# Nanobody substitutions against an ArsR-type protein

The target was an HTH arsR-type domain-containing protein from Mesorhizobium.

Target sequence: MDARVIKALACESRLKILDFLNWPELYFADVPNARQTGLTNKLICGRLGITQESVSLHMRWLTEARLVSATKVGTRVFYKRNEAGIDEAINSLCEILQKQP

Starting nanobody, numbered sequentially along the chain: EVQLVESGGGLVQPGGSLRLSCAASGFTSRIGPMAWYRQAPGKGRELVAGISRAGYTVYADSVKGRFTISRDNAKNTLYLQMNSLRPEDTAVYYCAAATLRPRDSGTILDYWGQGTLVTVSS

Computed backbone of the complex, before any changes:
Amino acid sequence: MDARVIKALACESRLKILDFLNWPELYFADVPNARQTGLTNKLICGRLGITQESVSLHMRWLTEARLVSATKVGTRVFYKRNEAGIDEAINSLCEILQKQP
Amino acid sequence: EVQLVESGGGLVQPGGSLRLSCAASGFTSRIGPMAWYRQAPGKGRELVAGISRAGYTVYADSVKGRFTISRDNAKNTLYLQMNSLRPEDTAVYYCAAATLRPRDSGTILDYWGQGTLVTVSS
Repeated sequence: MDARVIKALACESRLKILDFLNWPELYFADVPNARQTGLTNKLICGRLGITQESVSLHMRWLTEARLVSATKVGTRVFYKRNEAGIDEAINSLCEILQKQP
Repeated sequence: EVQLVESGGGLVQPGGSLRLSCAASGFTSRIGPMAWYRQAPGKGRELVAGISRAGYTVYADSVKGRFTISRDNAKNTLYLQMNSLRPEDTAVYYCAAATLRPRDSGTILDYWGQGTLVTVSS
């Protein structure tokens, strides 16, 4: 288990961000194709009610833990779940806990 | 399968209050987000409020400050406390839920109740 995953999850704001990415149709119902396109810092900032700088730091934690991926399209960065990284984190946790997923 | 049954609708005067309930039954262990939608005559369904399994909420602008969504995960029950009701809140209110599943599989709200009518008459 990479300690970065555990540290990244140990923050209420980052858990909320992951929930936004899990259910964009719920939290961003007025944003077309949010699941496919991903969320921007501005969207996350608006929902959390914190600064864009703070969201950027949270997203760095999540991307360095490989739980989130960032894609640049022009000048904008879009964030999505990183399915491969999440799978790796789950498998590593299951190894540590001696439990099959 | 999950079954959703709404209750608590009725006739109320403007300024009044109602509490809606939605009981979930069946294979409920995998229920993720739940939400209330409403549909006025001749209009499409619109999101009123939503709540994740962890308790994070979202509200339509038209109901913020007046409506409160909550859920009891142990009882698999969703609630909507509606205060300061207005005639424009008149609609059929639907409970909706999604199961936990892969994020690429499409629509998140797989299950819907039959609806409960709320009428706010002046």

All structures and effects on binding were inferred from computer predictions rather than measured.

## Round 1: p.Tyr56Phe + p.Ile108Leu

The binder's CDR2 Tyr56 lay against target Lys16 and Asp19, while CDR3 Ile108 grazed target Glu25. Computed binding went up sharply, and both substitutions were kept. In a shifted pose, Phe56 met target Glu12, Leu15 and Lys16, and Leu108 met target Trp23 and Arg35. Binder Pro33 and Ala35 gained target Leu26, with Pro33 also reaching Tyr27. Broader nonpolar packing probably helped, though neither substitution was isolated.

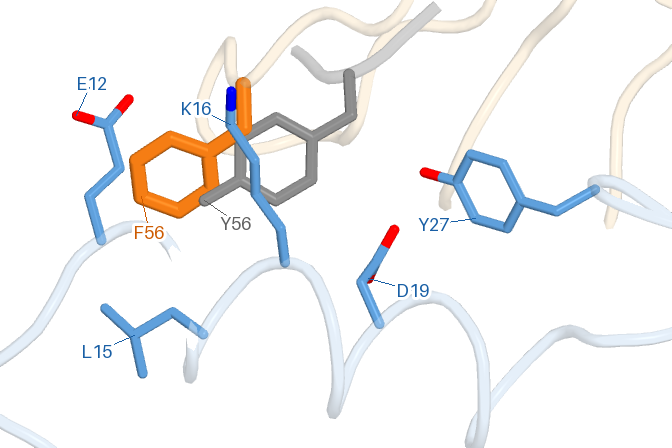
Binder p.Tyr56Phe is shown with the old side chain gray, the new one orange, and target Glu12, Leu15, Lys16 and Asp19 blue. Only one of the repeated predictions is pictured each time, with dashes for its possible hydrogen bonds; some don't hold up in repeat predictions, and the text doesn't count them.

## Round 2: p.Met34Asp + p.Val58Leu

CDR1 Met34 brushed target Leu26, and CDR2 Val58 rested on target Phe20 and Tyr27. The pair was predicted to impair binding. Leu58 added target Arg47, but binder Tyr37 lost hydrogen bonds to the target backbone at Tyr27 and Ala29. Position 34 usually points into a nanobody's core, where a charge may have been disruptive.

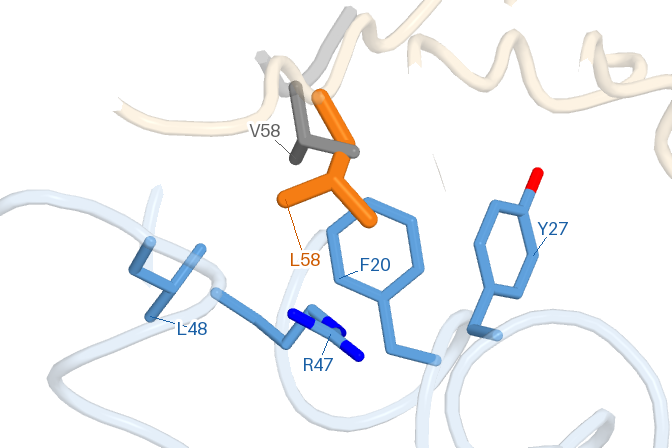
Binder p.Val58Leu is shown with target Phe20, Tyr27 and Arg47.

## Round 3: p.Phe56Asp + p.Leu100Ser

Binder Phe56 contacted the target helix at Glu12, Leu15 and Lys16, and CDR3 Leu100 touched target Trp23. The result was a predicted loss. Asp56 sat near target Asp19, Ser100 only grazed Trp23, and the pose moved. Charge repulsion and lost ring packing were plausible causes.

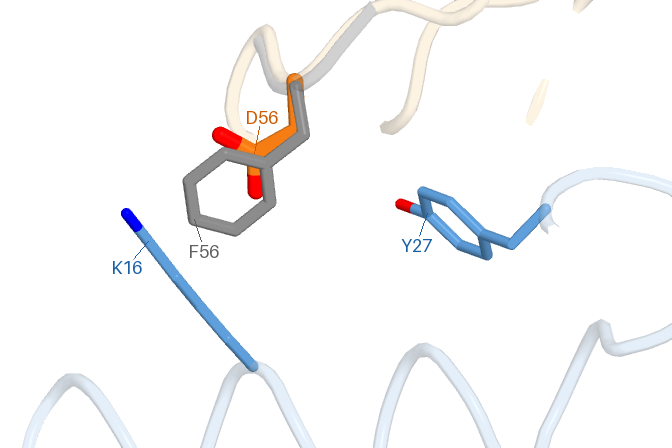
Binder p.Phe56Asp appears near target Lys16 and Tyr27, with the old binder overlaid on the new pose.

## Round 4: p.Thr57Ser + p.Ala98Arg

The backbone of CDR2 Thr57 hydrogen-bonded to target Lys16, and CDR3 Ala98 sat against target Trp23. The predicted effect was negative. Ser57 held no stable contact, Arg98 reached target Glu25, and the shifted binder lost contacts with target Leu26 and Tyr27. Arginine may have been too bulky here.

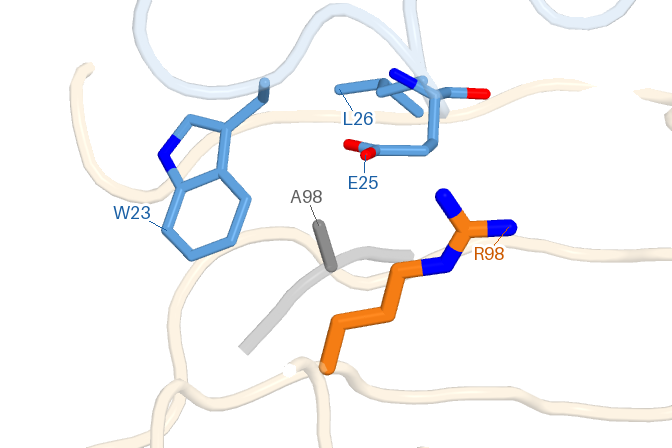
Binder p.Ala98Arg is shown with target Trp23, Glu25 and Leu26.

## Round 5: p.Phe56Val + p.Asp110Asn

Binder Phe56 spanned target Glu12, Leu15 and Lys16, while CDR3 Asp110 lay near the similarly charged target Glu25. Computed binding went down. Asn110 hydrogen-bonded to the Glu25 backbone, but Val56 retained only Lys16. Losing the ring probably outweighed any relief from repulsion.

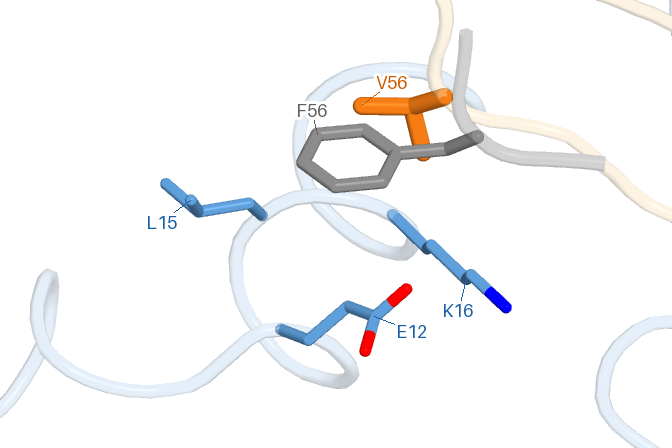
Binder p.Phe56Val is shown with target Glu12, Leu15 and Lys16.

## Round 6: p.Val58Ile + p.Leu100Gln

Binder Val58 touched target Phe20 and Tyr27, and binder Leu100 leaned on target Trp23. The pair was predicted to improve binding and joined the best design so far. Ile58 additionally reached target Arg47, whereas Gln100 barely met Trp23. Isoleucine's extra carbon may have filled space, although leucine had made the same contacts in a losing pair.

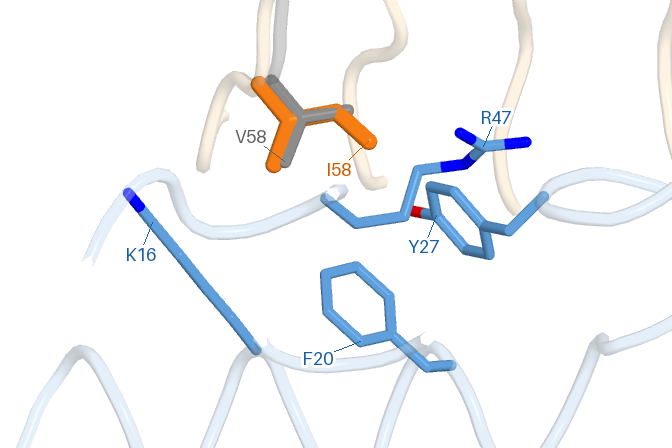
Binder p.Val58Ile is shown with target Phe20, Tyr27 and Arg47.

## Round 7: p.Ser52Gly + p.Ala98Val

CDR2 Ser52 skimmed target Asp19 and Tyr27, while binder Ala98 nestled against target Trp23 and Leu26. These substitutions were predicted to be harmful. Both positions kept their partners, but binder Ile58 lost target Arg47. The contacts explained little, though glycine's flexibility or valine's bulk might have mattered.

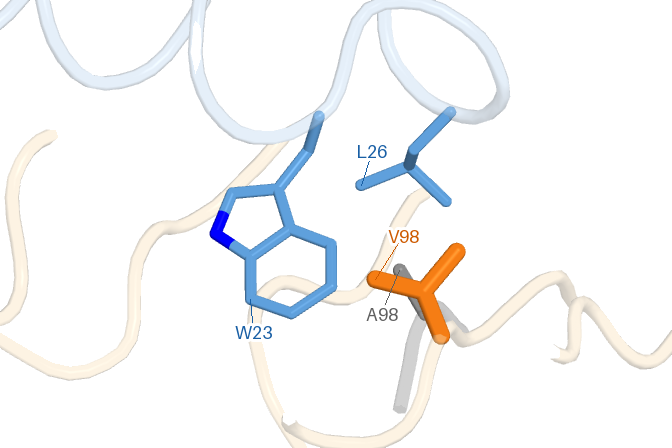
Binder p.Ala98Val is shown with target Trp23 and Leu26.

## Round 8: p.Ala98Asp + p.Thr107Val

In CDR3, Ala98 contacted target Trp23 and Leu26, and Thr107 had no consistent partner. A large predicted loss followed. Asp98 kept only Trp23, Val107 grazed target Glu25, and the pose shifted, breaking binder Tyr37's hydrogen bond to the Leu26 backbone. A carboxylate was probably costly beside this nonpolar patch.

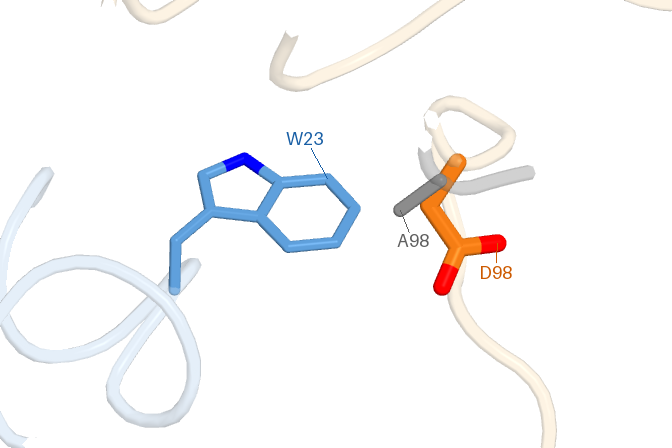
Binder p.Ala98Asp appears near target Trp23, with the old binder overlaid on the new pose.

## Round 9: p.Ala35Val + p.Pro102Ala

CDR1 Ala35 touched target Leu26, while CDR3 Pro102 made no lasting contact. The pair was predicted to be harmless but was not kept. Val35 and binder Leu47 gained target Tyr27, while binder Ile58 lost target Arg47, perhaps an even trade.

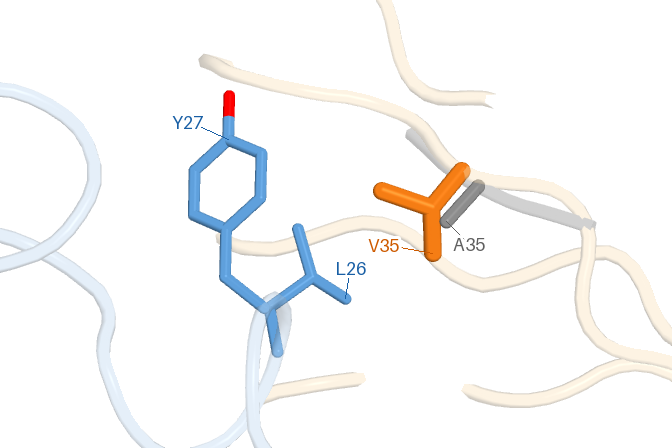
Binder p.Ala35Val is shown with target Leu26 and Tyr27.

## Round 10: p.Ala97Tyr + p.Pro102Val

In CDR3, Ala97 lightly touched target Leu26, and Pro102 lacked a stable partner. The predicted effect was positive, and both substitutions were carried forward. Tyr97 still only grazed Leu26 and Val102 remained unengaged, so the contacts did not explain the gain.

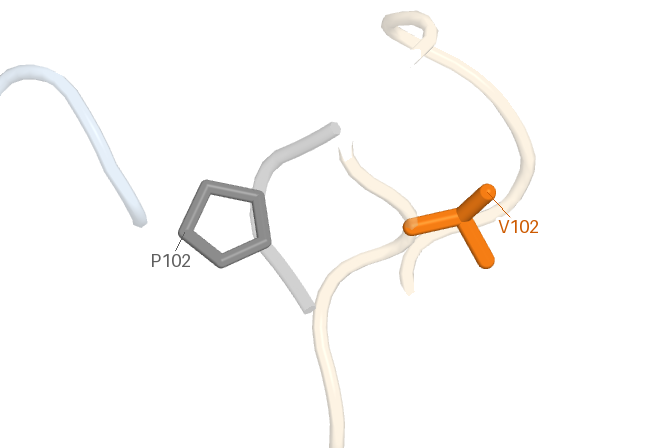
Binder p.Pro102Val appears with the old binder overlaid on the new pose and no target residue near enough to draw.

## Round 11: p.Phe56Tyr + p.Arg103Glu

Binder Phe56 now rested on target Leu15 and Lys16, while CDR3 Arg103 had no regular contact. Computed binding was essentially unchanged, and the best design so far stood. Tyr56 kept both partners and added target Glu12. Either ring seemed acceptable, suggesting that hydroxyl removal alone did not explain round 1.

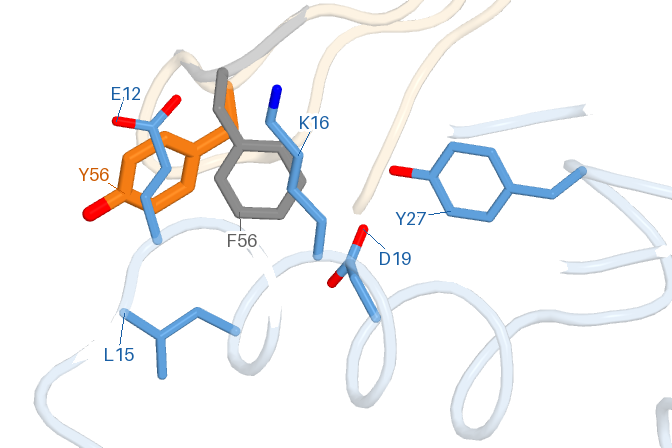
Binder p.Phe56Tyr is shown with target Glu12, Leu15 and Lys16.

## Round 12: p.Phe56Val + p.Arg101Ser

Binder Phe56 covered target Leu15 and Lys16, and CDR3 Arg101 sat near another positive charge, target Arg35. The pair was predicted to impair binding severely. Val56 held only Lys16, Ser101 brushed target Trp23, and binder Ala98 lost target Leu26. New contacts from binder Val102 to target Asn22, Trp23 and Arg81 apparently could not compensate.

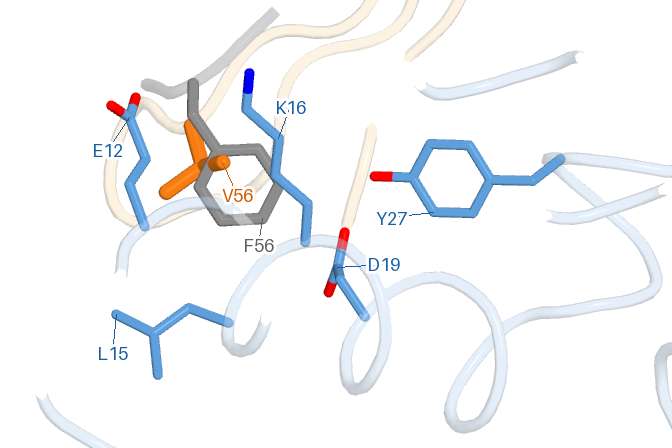
Binder p.Phe56Val is shown with target Leu15, Lys16 and Asp19.

## Round 13: p.Pro33Met + p.Ile58Trp

CDR1 Pro33 fitted against target Trp23, Leu26 and Tyr27, and binder Ile58 against target Phe20, Tyr27 and Arg47. Computed binding fell steeply. The binder could not be placed reliably, leaving its contacts unknown. Larger side chains may have overfilled the interface.

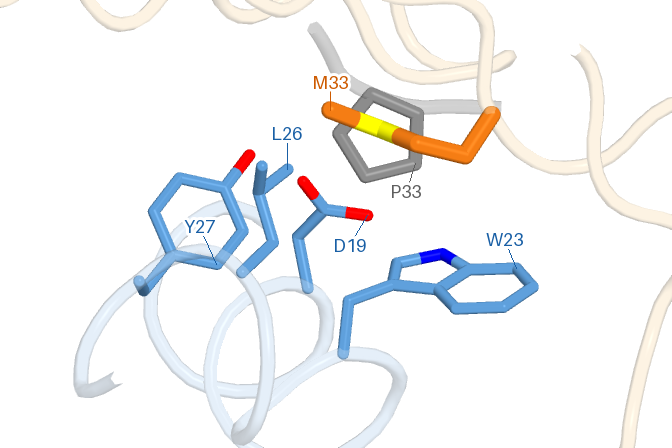
Binder p.Pro33Met is shown with target Trp23, Leu26 and Tyr27.

## Round 14: p.Tyr97Ala + p.Arg101Tyr

Binder Tyr97 skimmed target Leu26, and binder Arg101 neighboured target Arg35. The combination was predicted to be harmful. Ala97 still grazed Leu26, and Tyr101 scarcely reached target Trp23. The contacts offered no clear cause.

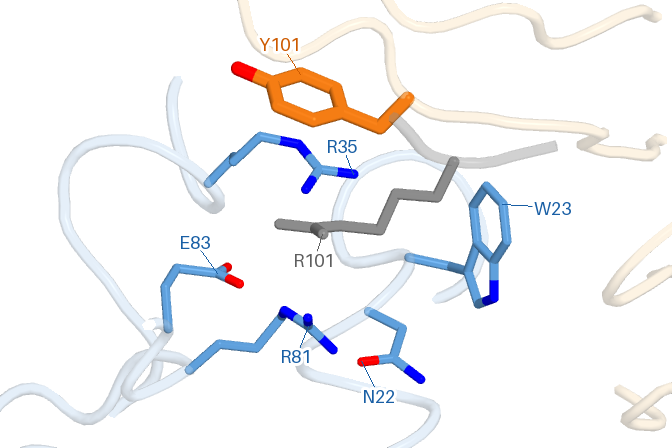
Binder p.Arg101Tyr is shown with target Trp23, Arg35 and Arg81.

## Round 15: p.Gly32Ala + p.Arg101Trp

CDR1 Gly32 brushed target Trp23, while binder Arg101 lay close to target Arg35. The predicted effect was strongly negative. Neither new residue held a contact, and binder Pro33 lost target Tyr27. Either substitution might have distorted its loop.

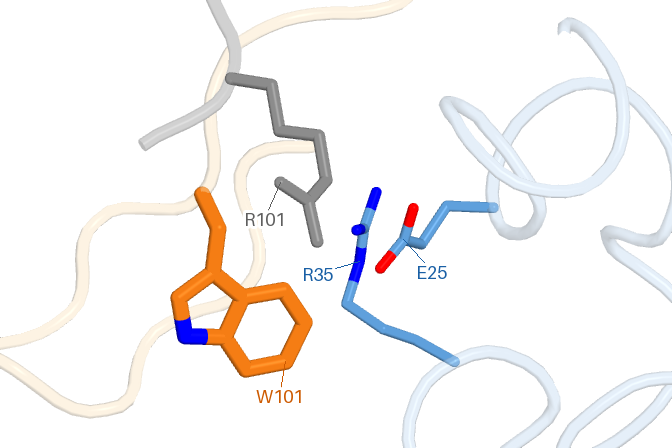
Binder p.Arg101Trp appears with target Glu25 and Arg35, the old binder overlaid on the new pose.

## Round 16: p.Tyr97Ile + p.Thr99Val

In CDR3, Tyr97 and Thr99 lightly touched target Leu26 and Trp23, respectively. The predicted effect was neutral, and neither substitution was retained. Ile97 and Val99 made the same marginal contacts, suggesting that neither hydroxyl was essential.

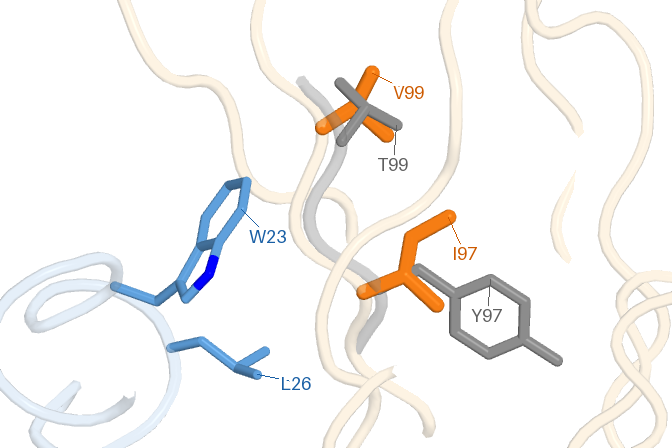
Binder p.Tyr97Ile + p.Thr99Val is shown with target Trp23 and Leu26.

## Round 17: p.Phe56Gln + p.Arg103Tyr

Binder Phe56 lay on target Leu15 and Lys16, and binder Arg103 had no steady partner. The predicted loss was large. Gln56 left Leu15 and hydrogen-bonded to target Asp19 and Tyr27, while Tyr103 grazed target Arg35. As the pose moved, binder Pro33 lost Tyr27 and binder Ala35 lost target Leu26. The new polar bonds seemed a poor replacement for that packing.

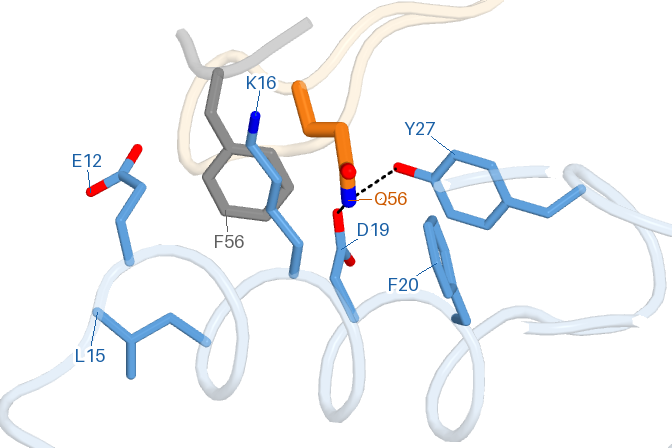
Binder p.Phe56Gln is shown with target Lys16, Asp19, Phe20 and Tyr27.

## The resulting design

The best design overall came from round 10 and carried p.Tyr56Phe + p.Val58Ile + p.Ala97Tyr + p.Leu100Gln + p.Pro102Val + p.Ile108Leu. Its predicted binding was far better than the start's, and its interface was confidently modelled.

Final sequence: EVQLVESGGGLVQPGGSLRLSCAASGFTSRIGPMAWYRQAPGKGRELVAGISRAGFTIYADSVKGRFTISRDNAKNTLYLQMNSLRPEDTAVYYCAYATQRVRDSGTLLDYWGQGTLVTVSS

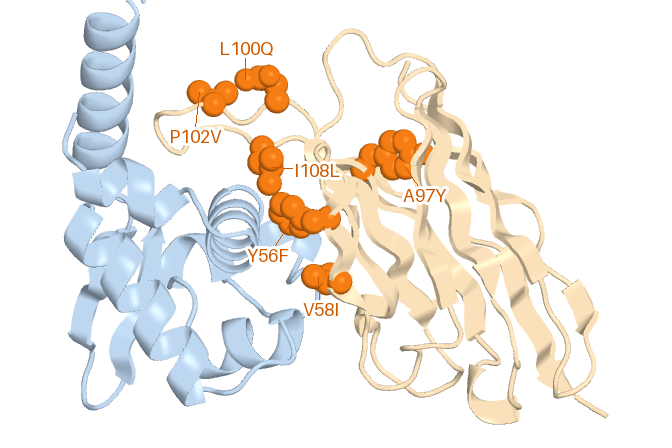
The whole complex shows the target pale blue, the binder pale orange, and side chains differing from the start as orange spheres.

## What this target wanted from a binder

The predictions favored close nonpolar packing around target Trp23, Leu26 and Tyr27, supplied by the binder's compact Pro33, Ala35 and Ala98, with Leu108 alongside. In the framework, Tyr37 hydrogen-bonded to the target backbone at Leu26, Tyr27 and Ala29, and Trp112 rested on Ala29. In CDR2, they favored an aromatic ring at 56 against target Leu15 and Lys16, a backbone hydrogen bond from 57 to Lys16, and isoleucine at 58 against target Phe20, Tyr27 and Arg47.

Because substitutions came in pairs, individual preferences remained inferences. The predictions disfavored variants with small or polar nonaromatic residues at binder position 56, larger or charged residues at 98, or added bulk at both 33 and 58. Every variant replacing binder Arg101 also lost predicted binding, despite that residue's proximity to target Arg35. New hydrogen bonds brought no predicted gain when packing around target Leu26 and Tyr27 was given up.